# Nanobody mutations at the interface with a FeoA domain protein

Target, a FeoA domain protein: MHKEAALSSLSEGGKGSIKSISADGPMRDRLRSLGLIEGCTVECLHKGPSGGIAAYLICGAVIAIRREDADKIIAEICDESQISP

Starting nanobody (VHH), numbered sequentially along the chain: QVQLVESGGGLVQPGGRLRLSCAASGFTSSILIMQWYRQSPGTERELVAAILVRSGAADYGDSVKGRFTISRDNAKTTVYLEMNSLKPEDTATYYCSASTPRGTYWGRGTQVTVSS

This is the structural model for those sequences.
């Protein structure tokens, strides 16, 4: 059983796959140019102290993203313990 | 080869201020995030501030928000921590850290002591 949640909800070490990307404009273009598409694997590697910024491993690439942008990416997460409130 | 060198630590009175610097050198991979941690004797290391090197977007822990400011220079090789309104509770060894696609690297730390 899988849950869909914003990428920003993934705890450090949490894993999942990209389900959809609702970001618009330059951020969407940037993500797609890096090869981030639906089905890409994702792992949260590190978060800032309040979670306002984070680094993710997405389809083999390490990308640093603000929470505002990560909120617009929906991931499918297999283990609910890897989701933070 | 790869180095993170902290500087700017010292002894300061409560209410005082300090500016820490962390100079990165020898990196062959892009630095994505730089961070400041601190650790007091007998406690776990605390992440206090982080910055996305490319954009300058910053994030702070609750204990330092409003008092500390993380920034970086235009060359994006040096990160600063401006610490204002210092309290005895801020006494710690402050460590600089850099995260790259190849891993996370640490400096040796600089001591900050806040006492009257």
């Amino acid at each position: 059983m899988h849950k869909e949640a914003a990428l920003s909800s993934l705890s450090e070490g949490g894993k999942g796959s990209i389900k959809s990307i609702s970001a618009d404009g330059p951020m969407r273009d940037r993500l797609r140019s890096l090869g981030l598409i639906e089905g890409c694997t994702v792992e949260c590697l590190h978060k800032g102290p309040s979670g306002g910024i984070a680094a993710y491993l997405i389809c083999g690439a390490v990308i640093a993203i603000r929470r505002e942008d990560a909120d617009k990416i929906i991931a499918e997460i297999c283990d609910e313990s890897q989701i933070s409130p | 080869q790869v180095q993170l060198v902290e500087s700017g630590g010292g002894l300061v009175q409560p209410g005082g201020r300090l500016r820490l610097s962390c100079a990165a050198s020898g990196f062959t991979s892009s630095i994505l995030i730089m961070q400041w941690y601190r650790q007091s004797p007998g406690t776990e290391r605390e992440l206090v501030a982080a910055i996305l090197v490319r954009s300058g977007a910053a994030d702070y822990g609750d204990s330092v928000k409003g008092r500390f400011t993380i920034s970086r220079d235009n060359a994006k090789t040096t990160v600063y921590l401006e610490m204002n309104s210092l309290k005895p509770e801020d006494t710690a060894t402050y460590y600089c850290s850099a995260s790259t696609p190849r891993g996370t690297y640490w400096g040796r730390g600089t001591q900050v002591t806040v006492s009257s």

All structures and binding effects here are computational predictions, and none comes from an experiment.

## CDR2 and the target's strands

The first trial mutates binder leucine 52 to phenylalanine. In CDR2, Leu52 rests against target Ile53, Ala64, Ile65 and Arg66. Predicted binding is weaker than for the starting design, which remains the template, the best design so far and the basis for the next mutation. The variant has no reliable bound pose, so the cause is uncertain, but a rigid ring may fit poorly where leucine nestles between strands.

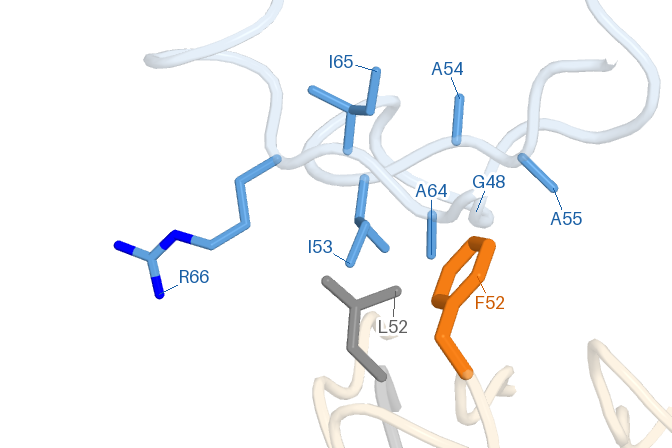
Leucine 52 to phenylalanine, with the old side chain in gray, the new one in orange and target residues, including Ile53, Ala64, Ile65 and Arg66, in blue. The close-ups each come from a single predicted structure, whose polar contacts are dashed; some don't hold up in repeat predictions, and the text doesn't count them.

Next comes serine 55 to aspartate, at a CDR2 position with no consistent target contact. Predicted affinity rises sharply, and the variant becomes the template. Asp55 forms a salt bridge with target Arg66, and this pairing of opposite charges probably drives the gain. Elsewhere, binder Ile33 reaches target Ile53, while target Ser50 loses a hydrogen bond with binder Asp59 and gains a backbone hydrogen bond with binder Tyr60.

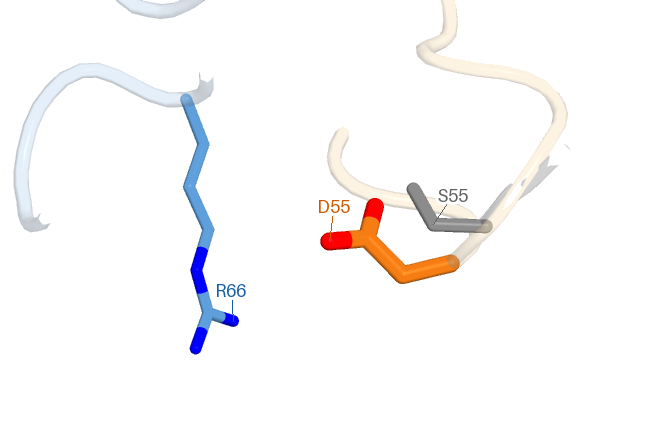
Serine 55 to aspartate, shown with target Arg66.

## Side chains around target Ile53

With Asp55 in place, isoleucine 33 to phenylalanine alters a CDR1 residue that lies against target Ile53, Ala54 and Ala64. The mutation is predicted to be deleterious. The ring keeps Ile53 but trades the two alanines for target His46 and Ala55, and binder Leu52 loses touch with target Ile65. The new packing apparently falls short of repaying these combined losses.

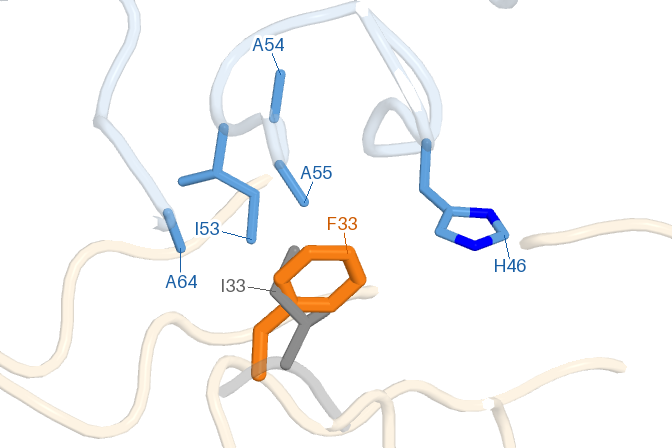
Isoleucine 33 to phenylalanine, among target His46, Ile53, Ala54, Ala55 and Ala64.

Isoleucine 33 to leucine keeps the size of the side chain facing target Ile53, Ala54 and Ala64 but moves its branch point. Predicted binding is much weaker. Leu33 retains only Ile53, and binder Gln35 loses both its hydrogen bond and its packing with target His46. Target Ser50 also swaps its bond with binder Tyr60 for one with Asp59. Since the two isomers are similarly hydrophobic, shape is the likely difference.

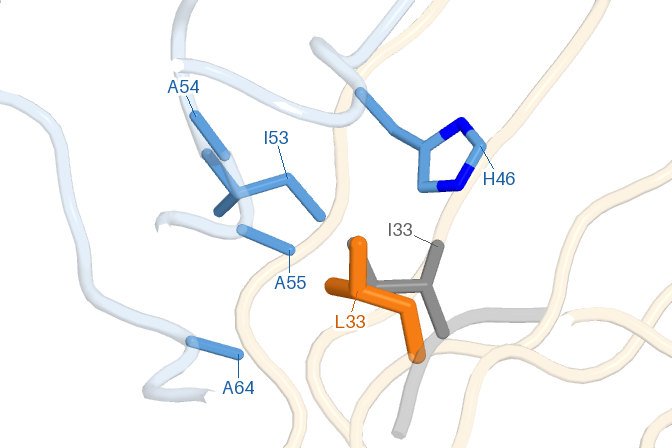
Isoleucine 33 to leucine, with target His46, Ile53, Ala54, Ala55 and Ala64.

In CDR2, alanine 50 to leucine enlarges a residue whose methyl group meets target Ile53. The variant scores far below the template. It cannot be placed on the target with confidence, and one plausible reading is that the surfaces sit too close here to admit a leucine.

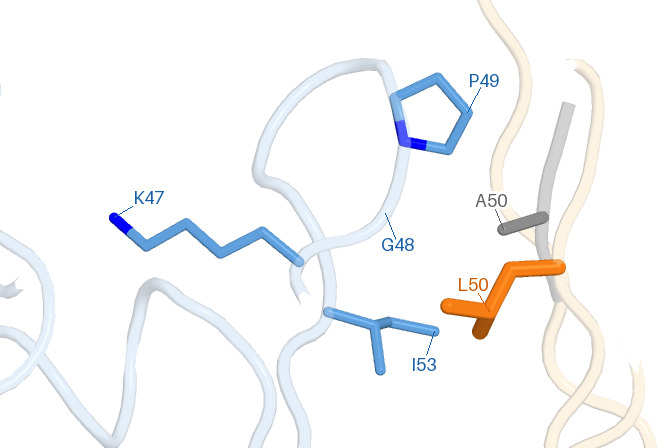
Alanine 50 to leucine, near target Lys47, Gly48, Pro49 and Ile53.

Leucine 52 to tyrosine returns to the CDR2 side chain spanning target Ile53, Ala64, Ile65 and Arg66. Predicted affinity falls steeply, and no dependable pose emerges. Taken with the phenylalanine result, this suggests that the site accommodates a branched aliphatic group better than an aromatic ring. Burying the tyrosine hydroxyl could add a further cost.

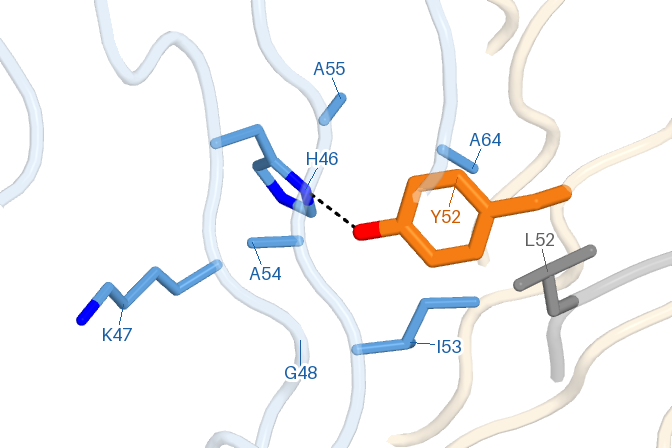
Leucine 52 to tyrosine, with target residues including His46, Ile53, Ala55 and Ala64.

Back in CDR1, isoleucine 33 to tyrosine replaces the side chain that touches target Ile53, Ala54 and Ala64. The mutation is predicted to be roughly neutral, and the template keeps Ile33. Tyr33 meets target His46, Ile53 and Ala55, just as phenylalanine does, but binder Leu52 now stays in contact with target Ile65. A ring may therefore be tolerated at position 33 when the neighbouring packing survives.

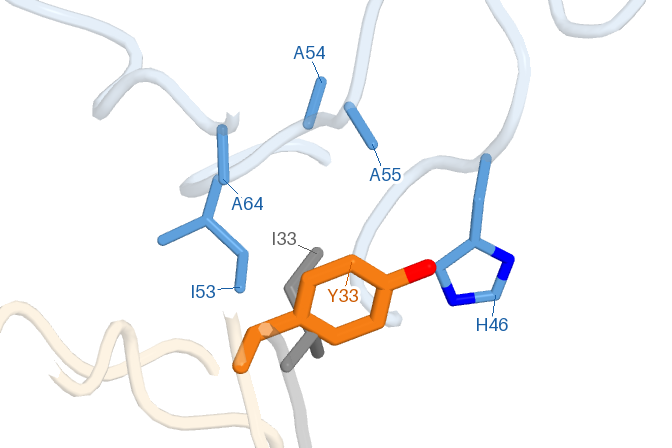
Isoleucine 33 to tyrosine, beside target His46, Ile53, Ala54, Ala55 and Ala64.

Isoleucine 33 to histidine offers a smaller, more polar ring to the same patch of target Ile53, Ala54 and Ala64. This is predicted to be strongly deleterious. The bound arrangement is too uncertain to assign contacts, though imidazole may give up favourable interactions with water and receive little in return from these nonpolar residues.

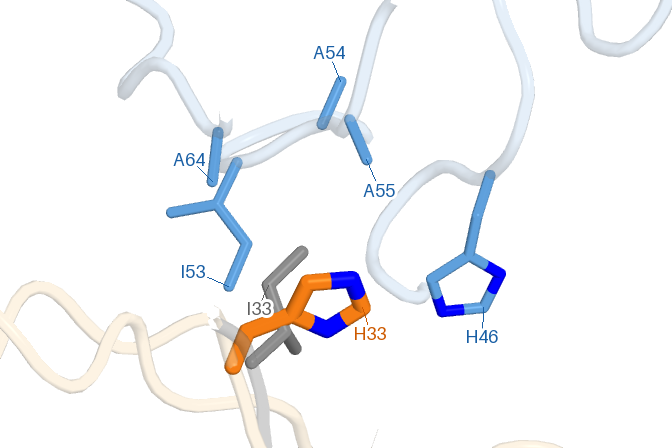
Isoleucine 33 to histidine, with the variant laid onto the template's pose near target His46, Ile53, Ala54, Ala55 and Ala64.

## CDR1 and CDR3 at target Val62 and His46

Leucine 32 to isoleucine changes the CDR1 residue that leans on target Val62. The variant scores far below the template. Ile32 still touches Val62, but binder Ile33 loses target Ala54 and Ala64, and binder Ala50 loses target Ile53. Binder Asp59 picks up contact with Ile53 and a hydrogen bond to target Ser50. Branching closer to the backbone may shift CDR1 enough to unsettle the adjacent hydrophobic packing.

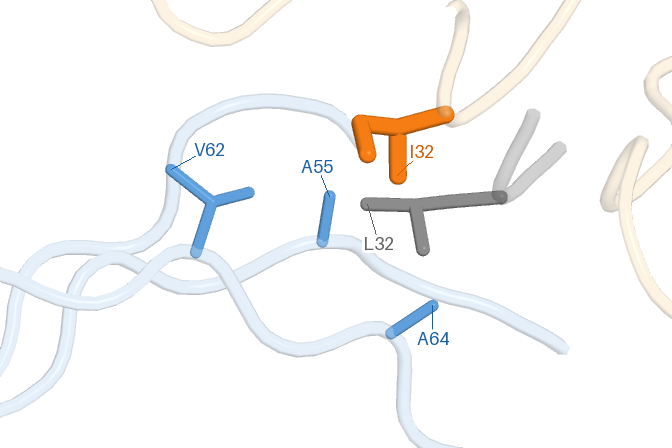
Leucine 32 to isoleucine, with target Ala55, Val62 and Ala64.

In CDR3, proline 101 to phenylalanine replaces a residue that only grazes target Val62. Predicted binding is much weaker. Phe101 does settle against Val62, but binder Ile33 exchanges target Ile53 for Ala55, and target Ser50 trades its bond with binder Tyr60 for one with Asp59. The fuller local contact seems to come at the expense of the fit elsewhere.

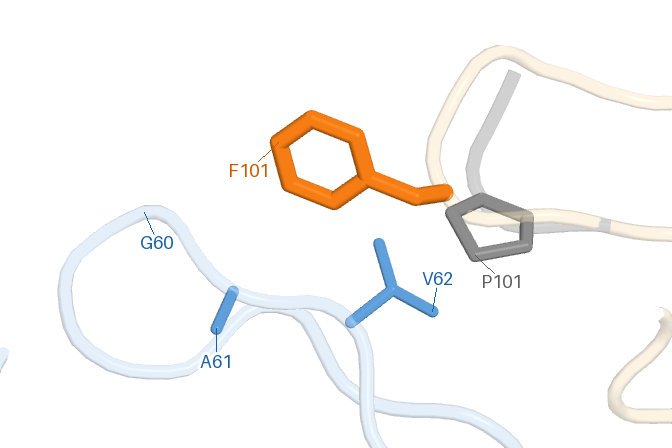
Proline 101 to phenylalanine, next to target Gly60, Ala61 and Val62.

Proline 101 to asparagine puts a small polar side chain at the same light contact with target Val62. Predicted affinity falls sharply. Asn101 also lies against Val62, and target Ser50 makes the same exchange of partners. Similar results from such different side chains point to the loss of proline itself, whose ring restricts the backbone and may hold CDR3 in shape.

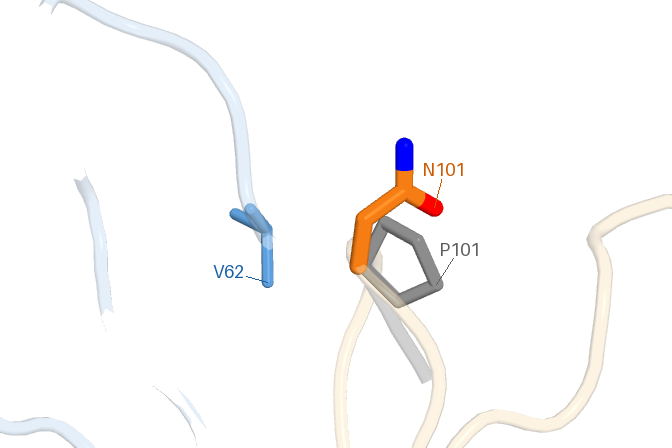
Proline 101 to asparagine, shown with target Val62.

Glutamine 35 to threonine shortens a CDR1 side chain that both touches target His46 and hydrogen-bonds to it. The mutation is predicted to be deleterious. Thr35 makes no lasting contact with the target, and the other contacts are unchanged. Threonine can form hydrogen bonds, but it probably lacks the reach to do so here.

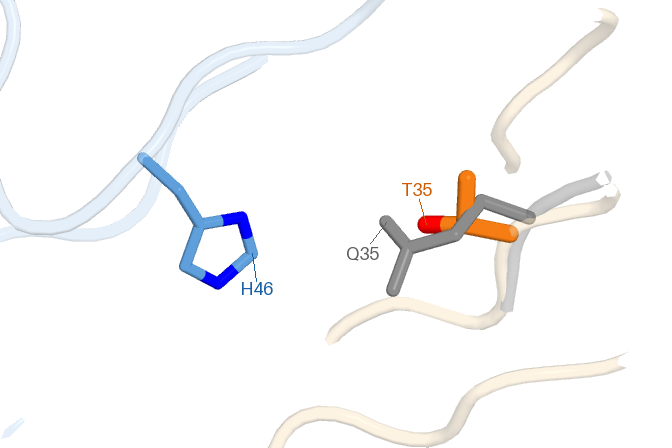
Glutamine 35 to threonine, shown with target His46.

Proline 101 to leucine brings an aliphatic side chain to the CDR3 position that skims target Val62. The variant scores far below the template. Leu101 contacts Val62, and hydrogen bonds appear from binder Thr104 to target His46 and from binder Asp59 to target Ser50. However, binder Gln35 lets go of His46 entirely, and binder Leu52 loses target Arg66. All three replacements touch Val62 yet fare much worse, which supports a structural role for the proline.

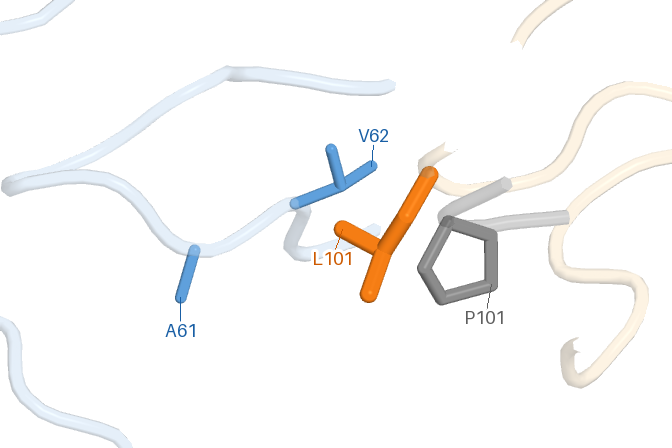
Proline 101 to leucine, beside target Ala61 and Val62.

## The target's Gly48 to Gly52 loop and nearby strands

Aspartate 59 to tyrosine changes a CDR2 residue that sits against target Gly48, Pro49, Ser50 and Gly52 and hydrogen-bonds to the backbone of Ser50, Gly51 and Gly52. Predicted binding is far weaker, and the variant finds no convincing pose. A compact carboxylate is well suited to gathering backbone NH groups in a glycine-rich loop, an arrangement that a bulky phenol is unlikely to reproduce.

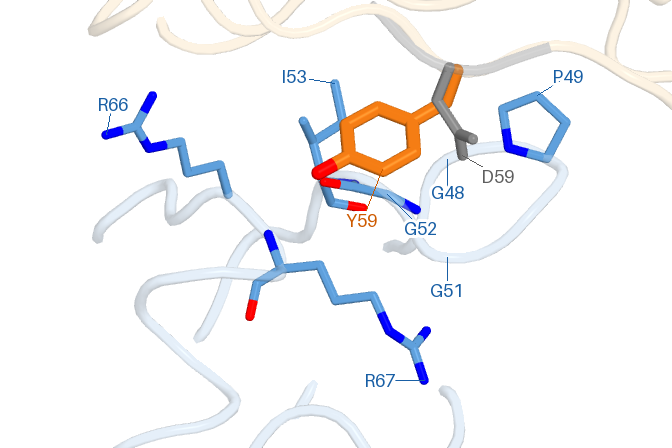
Aspartate 59 to tyrosine, with the variant superimposed on the template's pose near target residues including Gly48, Pro49, Gly51 and Gly52.

On the neighbouring strands, target Ile53, Ala54 and Ala64 support binder Ile33, and the next trial mutates isoleucine 33 to glutamine. Predicted affinity falls a long way. The nanobody adopts a different pose, in which Gln33 touches target Ile63 and hydrogen-bonds to the backbone of target Ala64. As with histidine, a strongly polar group seems a poor match for the original patch, and the new bond evidently does not compensate.

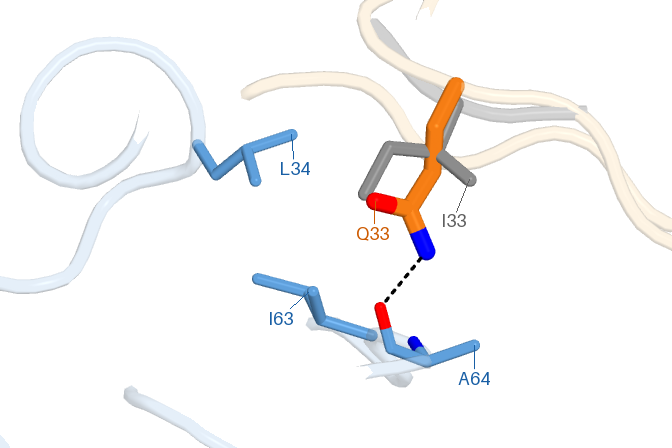
Isoleucine 33 to glutamine, with the template laid onto the variant's pose beside target Leu34, Ile63 and Ala64.

Aspartate 59 to serine places a small, uncharged side chain where the binder bonds to the backbone of target Ser50, Gly51 and Gly52. The mutation is predicted to be strongly deleterious. Its pose is unreliable, so no new contacts can be described. With both a large and a small replacement faring badly, bulk alone is an unlikely explanation, and the loop probably favours the charge and geometry of the carboxylate.

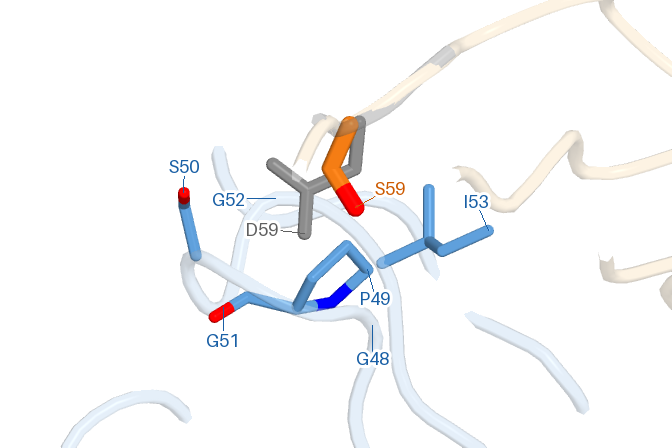
Aspartate 59 to serine, with the variant overlaid on the template's pose along target Gly48 to Ile53.

## CDR3 beside target His46

Serine 99 to leucine alters a CDR3 residue that just brushes target His46. The mutation is predicted to be beneficial and joins Asp55 in the template. Leu99 lies against both His46 and Ala55 of the target, while binder Ile33 gives up target Ala54. The longer hydrophobic side chain probably covers surface that serine cannot reach, outweighing that loss.

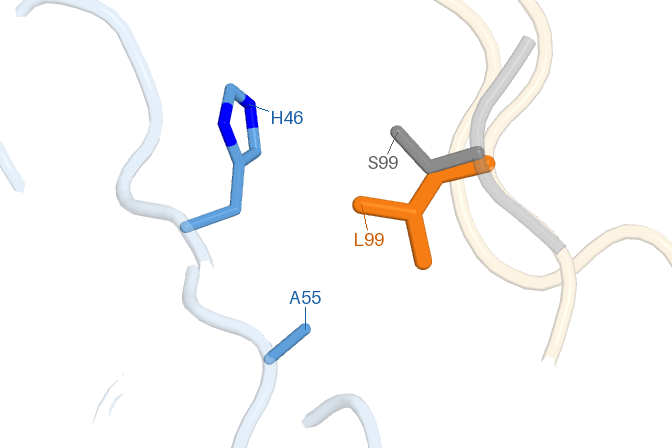
Serine 99 to leucine, with target His46 and Ala55.

Leucine 99 to aspartate puts a charged group of similar shape at this contact with target His46 and Ala55. Predicted binding is weaker than for the updated template, so Leu99 stays. Asp99 makes only marginal contact with His46. Binder Ile33 regains target Ala54, and binder Pro101 loses target Val62. Alongside serine, this result suggests that nonpolar packing is what helps at position 99.

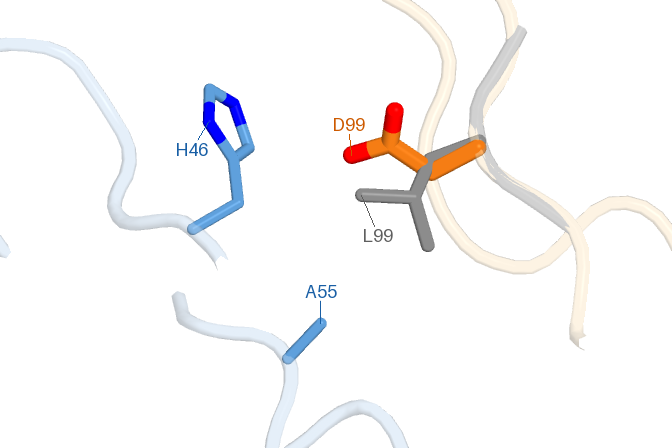
Leucine 99 to aspartate, with target His46 and Ala55.

## The whole interface

The best design overall carries serine 55 to aspartate and serine 99 to leucine. Its predicted binding is much stronger than that of the starting nanobody, and its interface is modelled with confidence.

Final sequence: QVQLVESGGGLVQPGGRLRLSCAASGFTSSILIMQWYRQSPGTERELVAAILVRDGAADYGDSVKGRFTISRDNAKTTVYLEMNSLKPEDTATYYCSALTPRGTYWGRGTQVTVSS

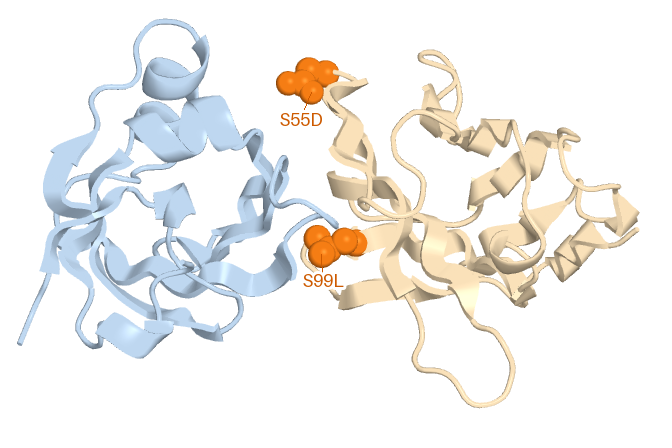
The final complex, with the target in pale blue, the binder in pale orange and the mutated side chains, Asp55 and Leu99, as orange spheres.

The predictions favour a closely fitted hydrophobic centre over the target's strands. On the binder, this means a small Ala50 against target Ile53, an aliphatic Leu52 across target Ile53 and Ala64 to Arg66, and Ile33 over target Ile53 and Ala64, with tyrosine a roughly equal alternative at 33. Binder Leu99 extends the packing to target His46 and Ala55, while binder Leu32 and Pro101 meet target Val62 and may help position their loops.

Around that centre, the favoured polar groups each have a specific partner: binder Asp55 for the positive charge of target Arg66, binder Asp59 for the backbone of target Ser50 to Gly52, and the long amide of binder Gln35 for target His46.

The predictions argue against extra bulk at binder position 50, aromatic rings at 52, a shorter side chain at 35, small polar or acidic residues at 99, and replacing Asp59 or Pro101. Histidine, glutamine and, less severely, phenylalanine are disfavoured at 33. Even exchanging leucine and isoleucine at 32 or 33 carries a large predicted cost, so a mutation is best judged by the neighbouring contacts it preserves as well as the ones it adds.